# Substitutions at the interface of a nanobody and a thioredoxin-like protein

A helical tyrosine, contacted by several residues of the binder's CDR2, marked one end of the site on the target, a thioredoxin-like fold domain-containing protein from Helicobacter. The site continued across proline-bearing loops and a strand to further helical surface. All structures and binding outcomes described here were computed, not measured.

Target sequence: MPRTQSLLHIICAIALCGALGGCKDSEDSTLQANELDKKTYAGLEDVFLDTGVIETKGKYMLLVFGANGCTYCENLKSDIKAQPNLREKLGEHFSAYYINTSYSKLHTFRIGEGATLQEHSIPTRKLAEIYRIGPTPTLVFATKDGRTILTYPSYLPPKQFNALLDFIAQGSWQKANGDDRQIATMLQQHLQAL

Starting nanobody (VHH): QVQLQESGGGLVQAGGSLRLSCAASGTTSGIIIAGWYRQAPGKEREFVATILSFGNTNYADSVKGRFTISRDNAKNTVYLQMNSLKPEDTAVYYCAVISLLDPGKYYWGQGTQVTVSS

Predicted starting complex, target first:
């Protein structure tokens, strides 16, 4: 019995699997997975780039890891849809990607600069493991050469999200000289002062 | 690390109320998500409620309107007010937090038993 994962099991009736049980882990056709992945950020294609190729394009990179059934993920997307200032700031200063961990696809991941530029084909699950994603949404900010600046493992309301974008884009984190704990402390102070 | 201690569980009749507390100690300055989860015998641990640094809350559908999560930042304590309790709310309730200082890791308490009799 064929089944899309989870959602049909919830309403169901019953399930079907191809090679073995666990339809939830069976990858759908590449076309179906790509279609479902794109639907995740429908209406935000002007903000979130196609995840087939993930690269900085000379900007800060933002990876937003989300999942199906994630209420806070939907809140974040709704906030961006509703607020032109957030969309403008994201488009101007960030190469932003929405990565739905509920679907598995291959991503071409390009990071580095000049002689250190590297390209890897990475499935979604492995990408989430590399960034050690726990809750959703999780926001990963990286430099123009792909080094992680900050991982924010939570939703932020629009005012705080806007301030976080400014904190990254204005370079405030550079004062920490690569000290991750200091970056986190500086950010918390920045957000509390709002 | 962060250490978590739950309290306030117990036996209560259906329709009754309980208030759970979760006291956080250790390196608490970075906590940005706190939540409650529960596990009934023979079942998987399930989400109950979360509260974020800026006050946003989220609830499982099964508890929405009956349970309220809140926190006191000065005391580093998270609360779960449980009203209109039902026998199906019987479970071990666990507190969990996530810190900005260790963003991929959940810190868990030991749990407190809630038993709702018919």
């Amino acid at each position: 019995m064929p089944r899309t994962q989870s959602l049909l099991h919830i309403i169901c009736a019953i399930a079907l699997c191809g090679a073995l049980g666990g339809c939830k882990d069976s990858e759908d056709s590449t076309l179906q997975a790509n279609e479902l992945d794109k639907k995740t950020y429908a209406g935000l294609e002007d903000v979130f780039l196609d995840t087939g190729v993930i690269e900085t394009k000379g900007k800060y990179m933002l990876l937003v890891f989300g999942a199906n059934g994630c209420t806070y993920c939907e809140n974040l997307k709704s906030d961006i849809k509703a607020q032109p200032n957030l969309r403008e700031k994201l488009g101007e200063h960030f190469s932003a990607y929405y990565i739905n961990t509920s679907y598995s696809k291959l991503h071409t991941f390009r990071i580095g600069e000049g002689a250190t530029l590297q390209e890897h084909s990475i499935p979604t699950r492995k990408l989430a493991e590399i960034y050690r994603i726990g809750p959703t949404p999780t926001l990963v900010f990286a430099t123009k050469d792909g080094r992680t600046i900050l991982t924010y493992p939570s939703y932020l309301p629009p005012k705080q999200f806007n301030a976080l974008l400014d904190f990254i884009a204005q370079g405030s984190w550079q004062k920490a000289n690569g000290d991750d704990r200091q970056i986190a402390t500086m950010l918390q102070q920045h957000l509390q002062a709002l | 690390q962060v250490q978590l201690q739950e309290s306030g569980g117990g036996l209560v009749q259906a329709g009754g109320s309980l208030r759970l507390s979760c006291a956080a100690s250790g390196t608490t300055s970075g906590i940005i998500i706190a939540g409650w989860y529960r596990q009934a015998p023979g079942k998987e641990r399930e989400f109950v409620a979360t509260i974020l640094s800026f006050g946003n809350t989220n609830y499982a559908d099964s508890v929405k309107g009956r349970f309220t999560i809140s926190r006191d930042n000065a005391k580093n304590t998270v609360y779960l007010q449980m009203n209109s309790l039902k026998p199906e709310d019987t479970a071990v309730y666990y507190c969990a937090v996530i810190s900005l200082l260790d963003p991929g890791k959940y810190y868990w308490g030991q749990g407190t038993q809630v038993t709702v009799s018919s």

Numbering is sequential along each chain and follows no antibody scheme. Each mutant was made from, and compared with, the best design so far.

## CDR2 and CDR1 near target Gln188

The S53Q substitution replaced a CDR2 serine that only grazed target Tyr152. This mutant was predicted to be a far stronger hit than the starting design, and S53Q was carried forward. Gln53 formed hydrogen bonds to target Tyr152 and Gln188, suggesting that the longer amide side chain bridged strand and helix where serine fell short. This apparently outweighed the loss of CDR2 hydrogen bonds to target Tyr72 and of packing against Thr71.

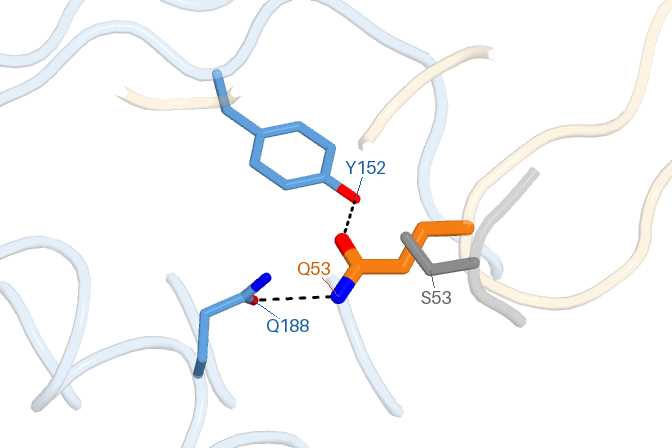
S53Q beside target Tyr152 and Gln188, with the old side chain gray, the new one orange and target residues blue. Only one of the repeated predictions is pictured each time, with dashes for its possible hydrogen bonds; some don't hold up in repeat predictions, and the text doesn't count them.

In CDR1, G30H replaced a glycine in marginal contact with target Gln188. With G30H introduced, predicted affinity rose, and the substitution was kept. His30 rested against target Ala184 and hydrogen-bonded to Thr185, probably engaging helical surface that glycine could not reach. The CDR2 contacts lost with S53Q also returned, although binder Thr57 gave up a backbone hydrogen bond to target Tyr72.

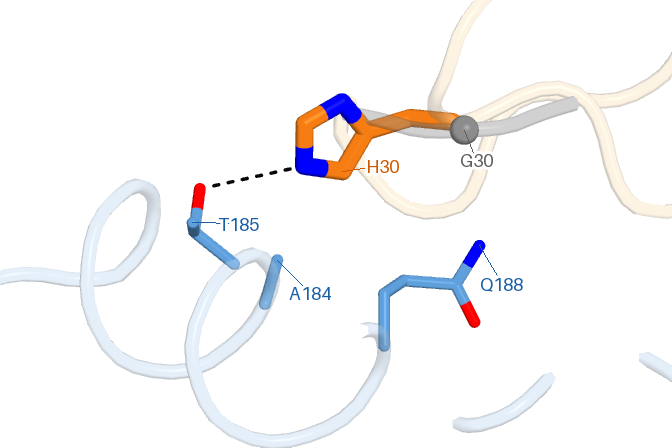
G30H with target Ala184, Thr185 and Gln188.

## The target's proline pair and the edge of its Tyr72

I98L altered a CDR3 isoleucine lying against target Pro135 and Pro153. With this change, binding was expected to be poorer, and Ile98 stayed. Leu98 touched both prolines, but binder Thr50, Asn58 and Tyr106 lost contacts with target Tyr72, Thr71 and Gly134, respectively, while binder Thr57 regained its backbone bond. Moving the side-chain branch away from the β-carbon may have changed how the binder sat.

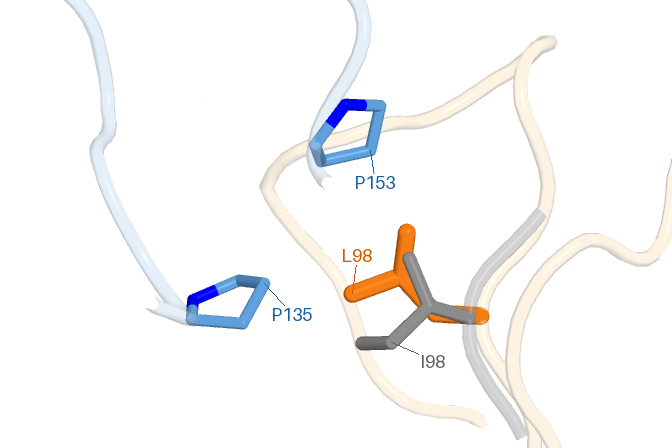
I98L with target Pro135 and Pro153.

T57I replaced a CDR2 threonine that only brushed target Tyr72. The modelled complex remained about as stable as before, and the substitution was not kept. Ile57 made a backbone hydrogen bond to Tyr72, an interaction that requires no particular side chain and brought no evident gain.

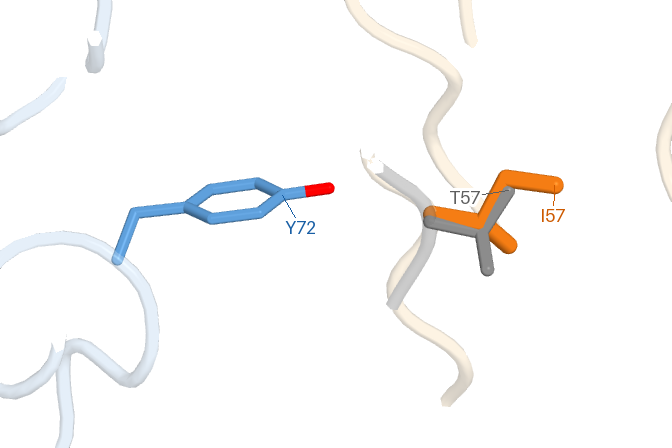
T57I with target Tyr72.

I98V shortened the binder isoleucine that touched target Pro135 and Pro153. In the predictions this mutant appeared to bind more tightly, and it became the best design so far. Val98 retained both prolines, so the contacts alone did not explain the gain. Valine shares the β-branch of isoleucine, which leucine lacks, and may have fitted the rigid rings with less crowding.

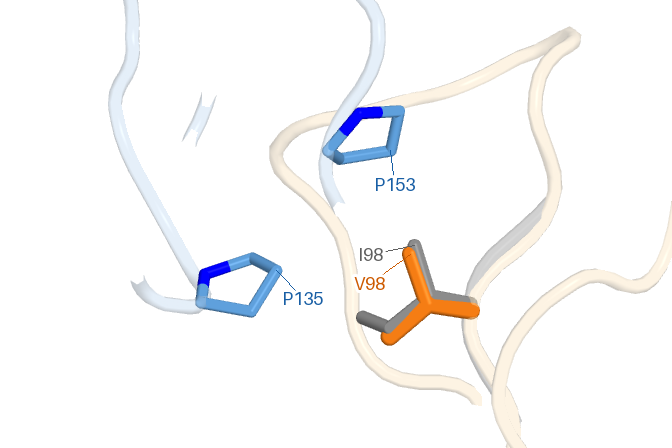
I98V with target Pro135 and Pro153.

T57L placed leucine where binder Thr57 lightly touched target Tyr72. The mutant was computed to be a comparable hit to the best design so far and was set aside. Leu57 made equally little contact. As with isoleucine, the side chain probably contributed little to the interface.

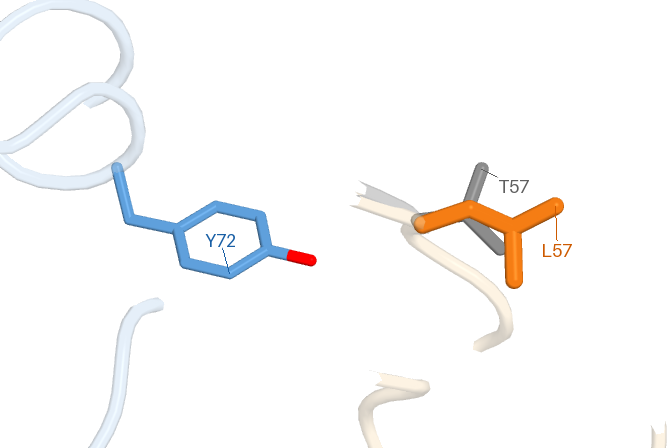
T57L with target Tyr72.

## CDR2 along the target's Tyr155–Pro157 loop

F54P removed a CDR2 phenylalanine nestled among target Leu156, Pro157, Gln160 and Leu191. With proline introduced, predicted affinity fell, and Phe54 was retained. Pro54 reached only Pro157. Binder Gln53 lost both hydrogen bonds, and His30 lost its packing on target Thr185. The large aromatic ring had probably both covered this mostly nonpolar patch and helped position the neighboring glutamine.

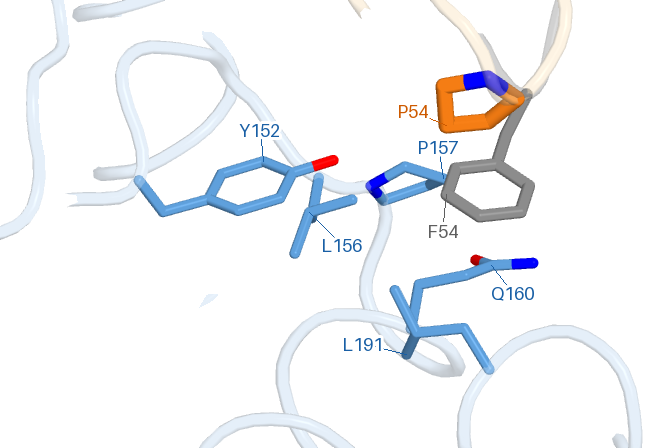
F54P with target Leu156, Pro157, Gln160 and Leu191.

L52W enlarged a CDR2 leucine that contacted target Tyr72 and Tyr155. Owing to this substitution, the modelled complex weakened greatly, and the mutant was discarded. Trp52 touched only Tyr72, while binder Ile32, Thr50 and Phe54 lost contacts with target Ser154, Tyr72 and Leu156, respectively. The indole was probably too bulky for the space beside the tyrosines.

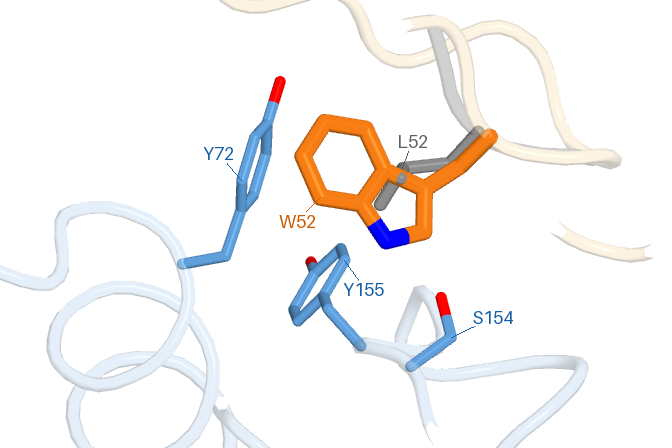
L52W with target Tyr72, Ser154 and Tyr155.

## Around target Pro135

Y106W exchanged a CDR3 tyrosine resting on target Gly134 and Pro135. The mutant was predicted to bind about as tightly, and Tyr106 stayed. Trp106 kept only the Pro135 contact, and binder His30 no longer packed against target Thr185. Either aromatic ring seemed able to cover the proline.

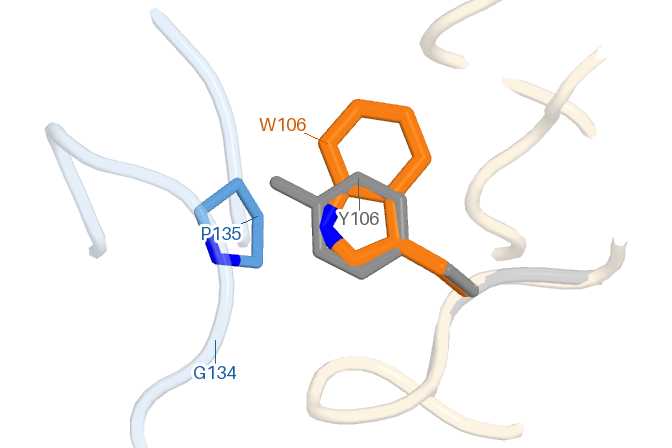
Y106W with target Gly134 and Pro135.

I33F replaced a CDR1 isoleucine that touched target Pro135 and Ser154. This mutant was a comparable predicted hit and was not carried forward. Phe33 kept both partners, but binder Val98 lost contact with Pro135. The larger ring may simply have taken over surface that valine had covered.

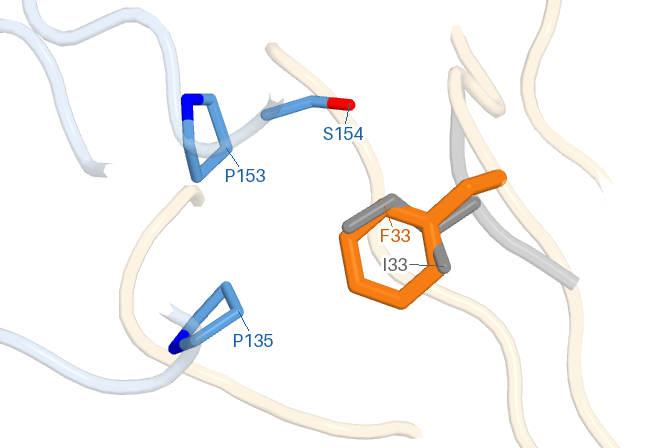
I33F with target Pro135, Pro153 and Ser154.

## The target's Thr151–Gln160 segment

F54I put a branched aliphatic side chain in place of the binder ring that met target Leu156, Pro157, Gln160 and Leu191. Computed affinity fell sharply, and the substitution was dropped. Ile54 held Leu156 and Pro157 but missed the two helical residues. Binder His30 gained a hydrogen bond to target Gln188 but lost packing on Thr185, and binder Thr50 and Gln53 lost their bonds to target Tyr72 and Tyr152. Hydrophobicity without the ring's reach appeared insufficient.

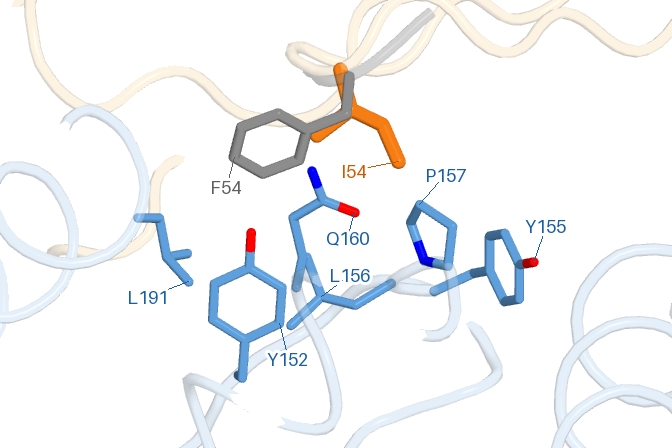
F54I with target Leu156, Pro157, Gln160 and Leu191.

P103M replaced a CDR3 proline seated against target Thr151 and Pro153. Binding was expected to be poorer with methionine, so Pro103 remained. Met103 made only glancing contact with target Tyr131, Arg132 and Thr151. The compact proline probably supplied close packing and loop rigidity that a flexible chain could not.

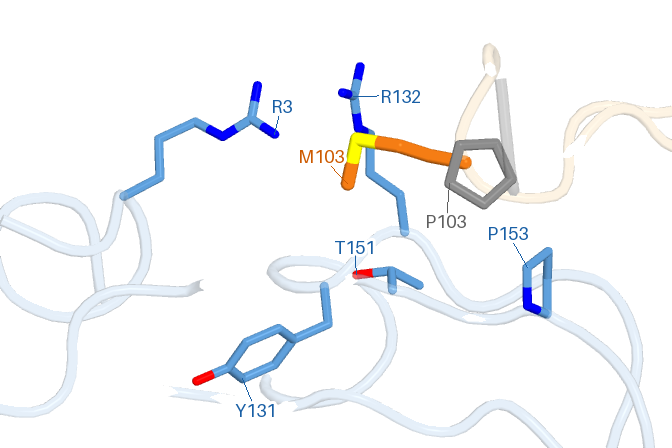
P103M with target Tyr131, Arg132, Thr151 and Pro153.

L52I swapped the binder leucine beside target Tyr72 and Tyr155 for its isomer. The modelled complex held together about as before, and Leu52 was retained. Ile52 touched both tyrosines, although binder Asn56 lost contact with Tyr155. Taken with the tryptophan mutant, this suggested that size mattered more here than branching.

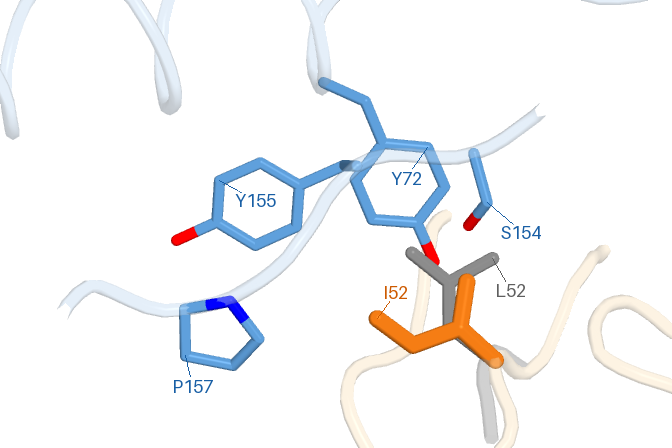
L52I with target Tyr72, Ser154, Tyr155 and Pro157.

F54N introduced a small polar amide where the binder's phenylalanine contacted target Leu156, Pro157, Gln160 and Leu191. The mutant was predicted to bind far less tightly and was rejected. It could not be placed reliably on the target, so its contacts were unknown. Like proline and isoleucine, asparagine presumably lacked the broad nonpolar surface that suited this patch.

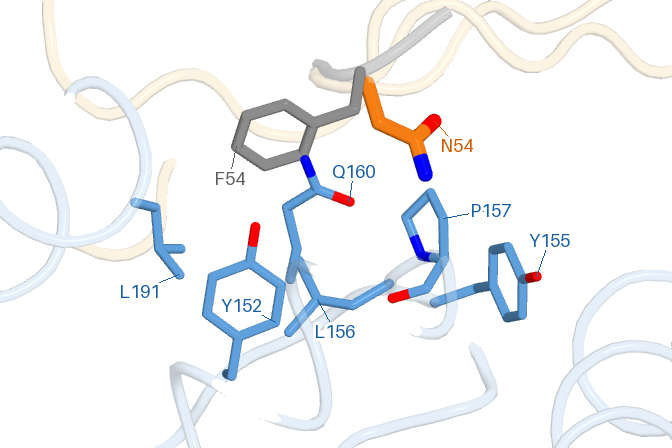
F54N laid onto the earlier design's pose, with target Leu156, Pro157, Gln160 and Leu191.

## The target helices bearing Ala184 and Tyr72

L100R replaced a CDR3 leucine lying against target Tyr152, Ala184 and Gln188. The mutant was predicted to be a far weaker hit than the best design so far, and Leu100 stayed. No dependable binding arrangement emerged. A long, charged side chain may have been hard to accommodate where leucine had packed.

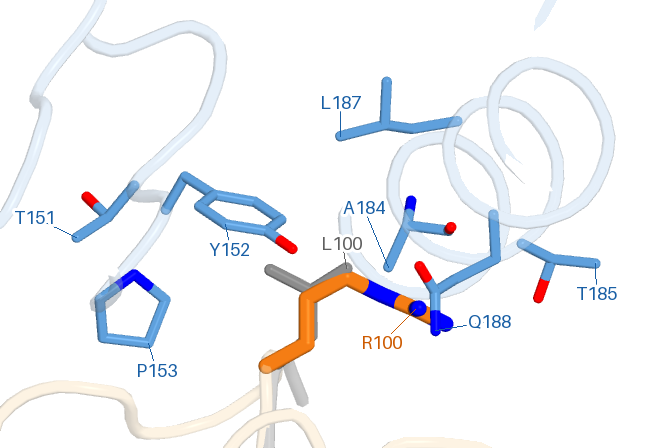
L100R laid onto the earlier design's pose, with target Tyr152, Ala184, Leu187 and Gln188.

N58L changed a CDR2 asparagine that lay against target Thr71 and Tyr72 and made a backbone hydrogen bond to Tyr72. With leucine introduced, predicted affinity held steady, and the substitution was not adopted. Leu58 preserved these contacts, although binder Thr50 lost its hydrogen bond to Tyr72. The amide therefore seemed dispensable.

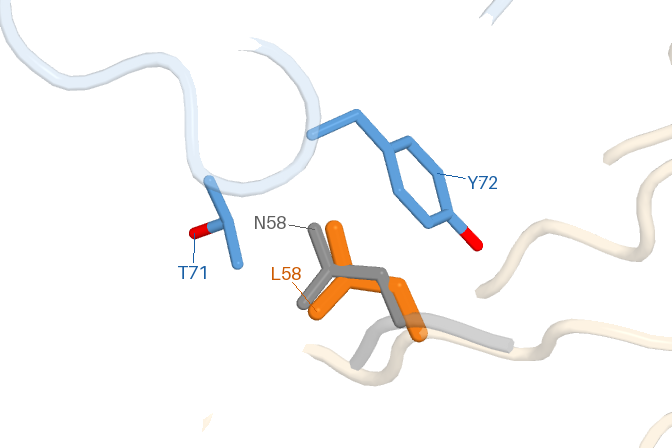
N58L with target Thr71 and Tyr72.

## The interface as a whole

The best design overall combined G30H, S53Q and I98V. It was predicted to bind far better than the starting nanobody, and its interface was modelled with confidence.

Final sequence: QVQLQESGGGLVQAGGSLRLSCAASGTTSHIIIAGWYRQAPGKEREFVATILQFGNTNYADSVKGRFTISRDNAKNTVYLQMNSLKPEDTAVYYCAVVSLLDPGKYYWGQGTQVTVSS

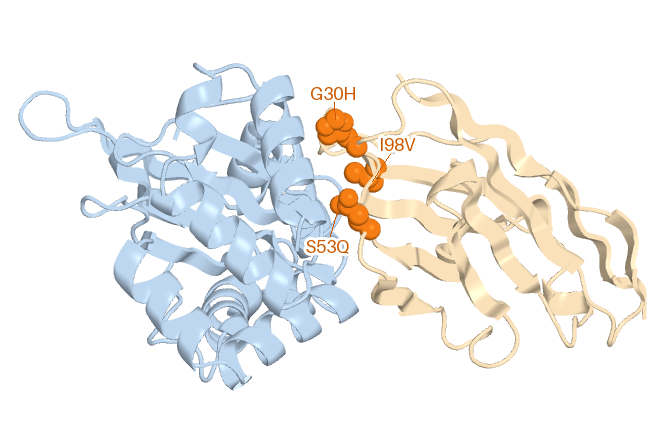
The final complex, with the target pale blue, the binder pale orange and the G30H, S53Q and I98V side chains as orange spheres.

The predictions favored close nonpolar packing supplemented by hydrogen bonds. On the binder, that meant a large aromatic ring at position 54, a medium aliphatic side chain at 52, a small β-branched one at 98, leucine at 100 and proline at 103. Polar side chains helped where they reached new partners: glutamine at 53 for target Tyr152 and Gln188, and histidine at 30 for target Thr185. Binder positions 33, 57, 58 and 106 tolerated the substitutions tried, without gain. The predictions disfavored smaller, nonaromatic residues at 54, tryptophan at 52, leucine at 98, arginine at 100 and methionine at 103.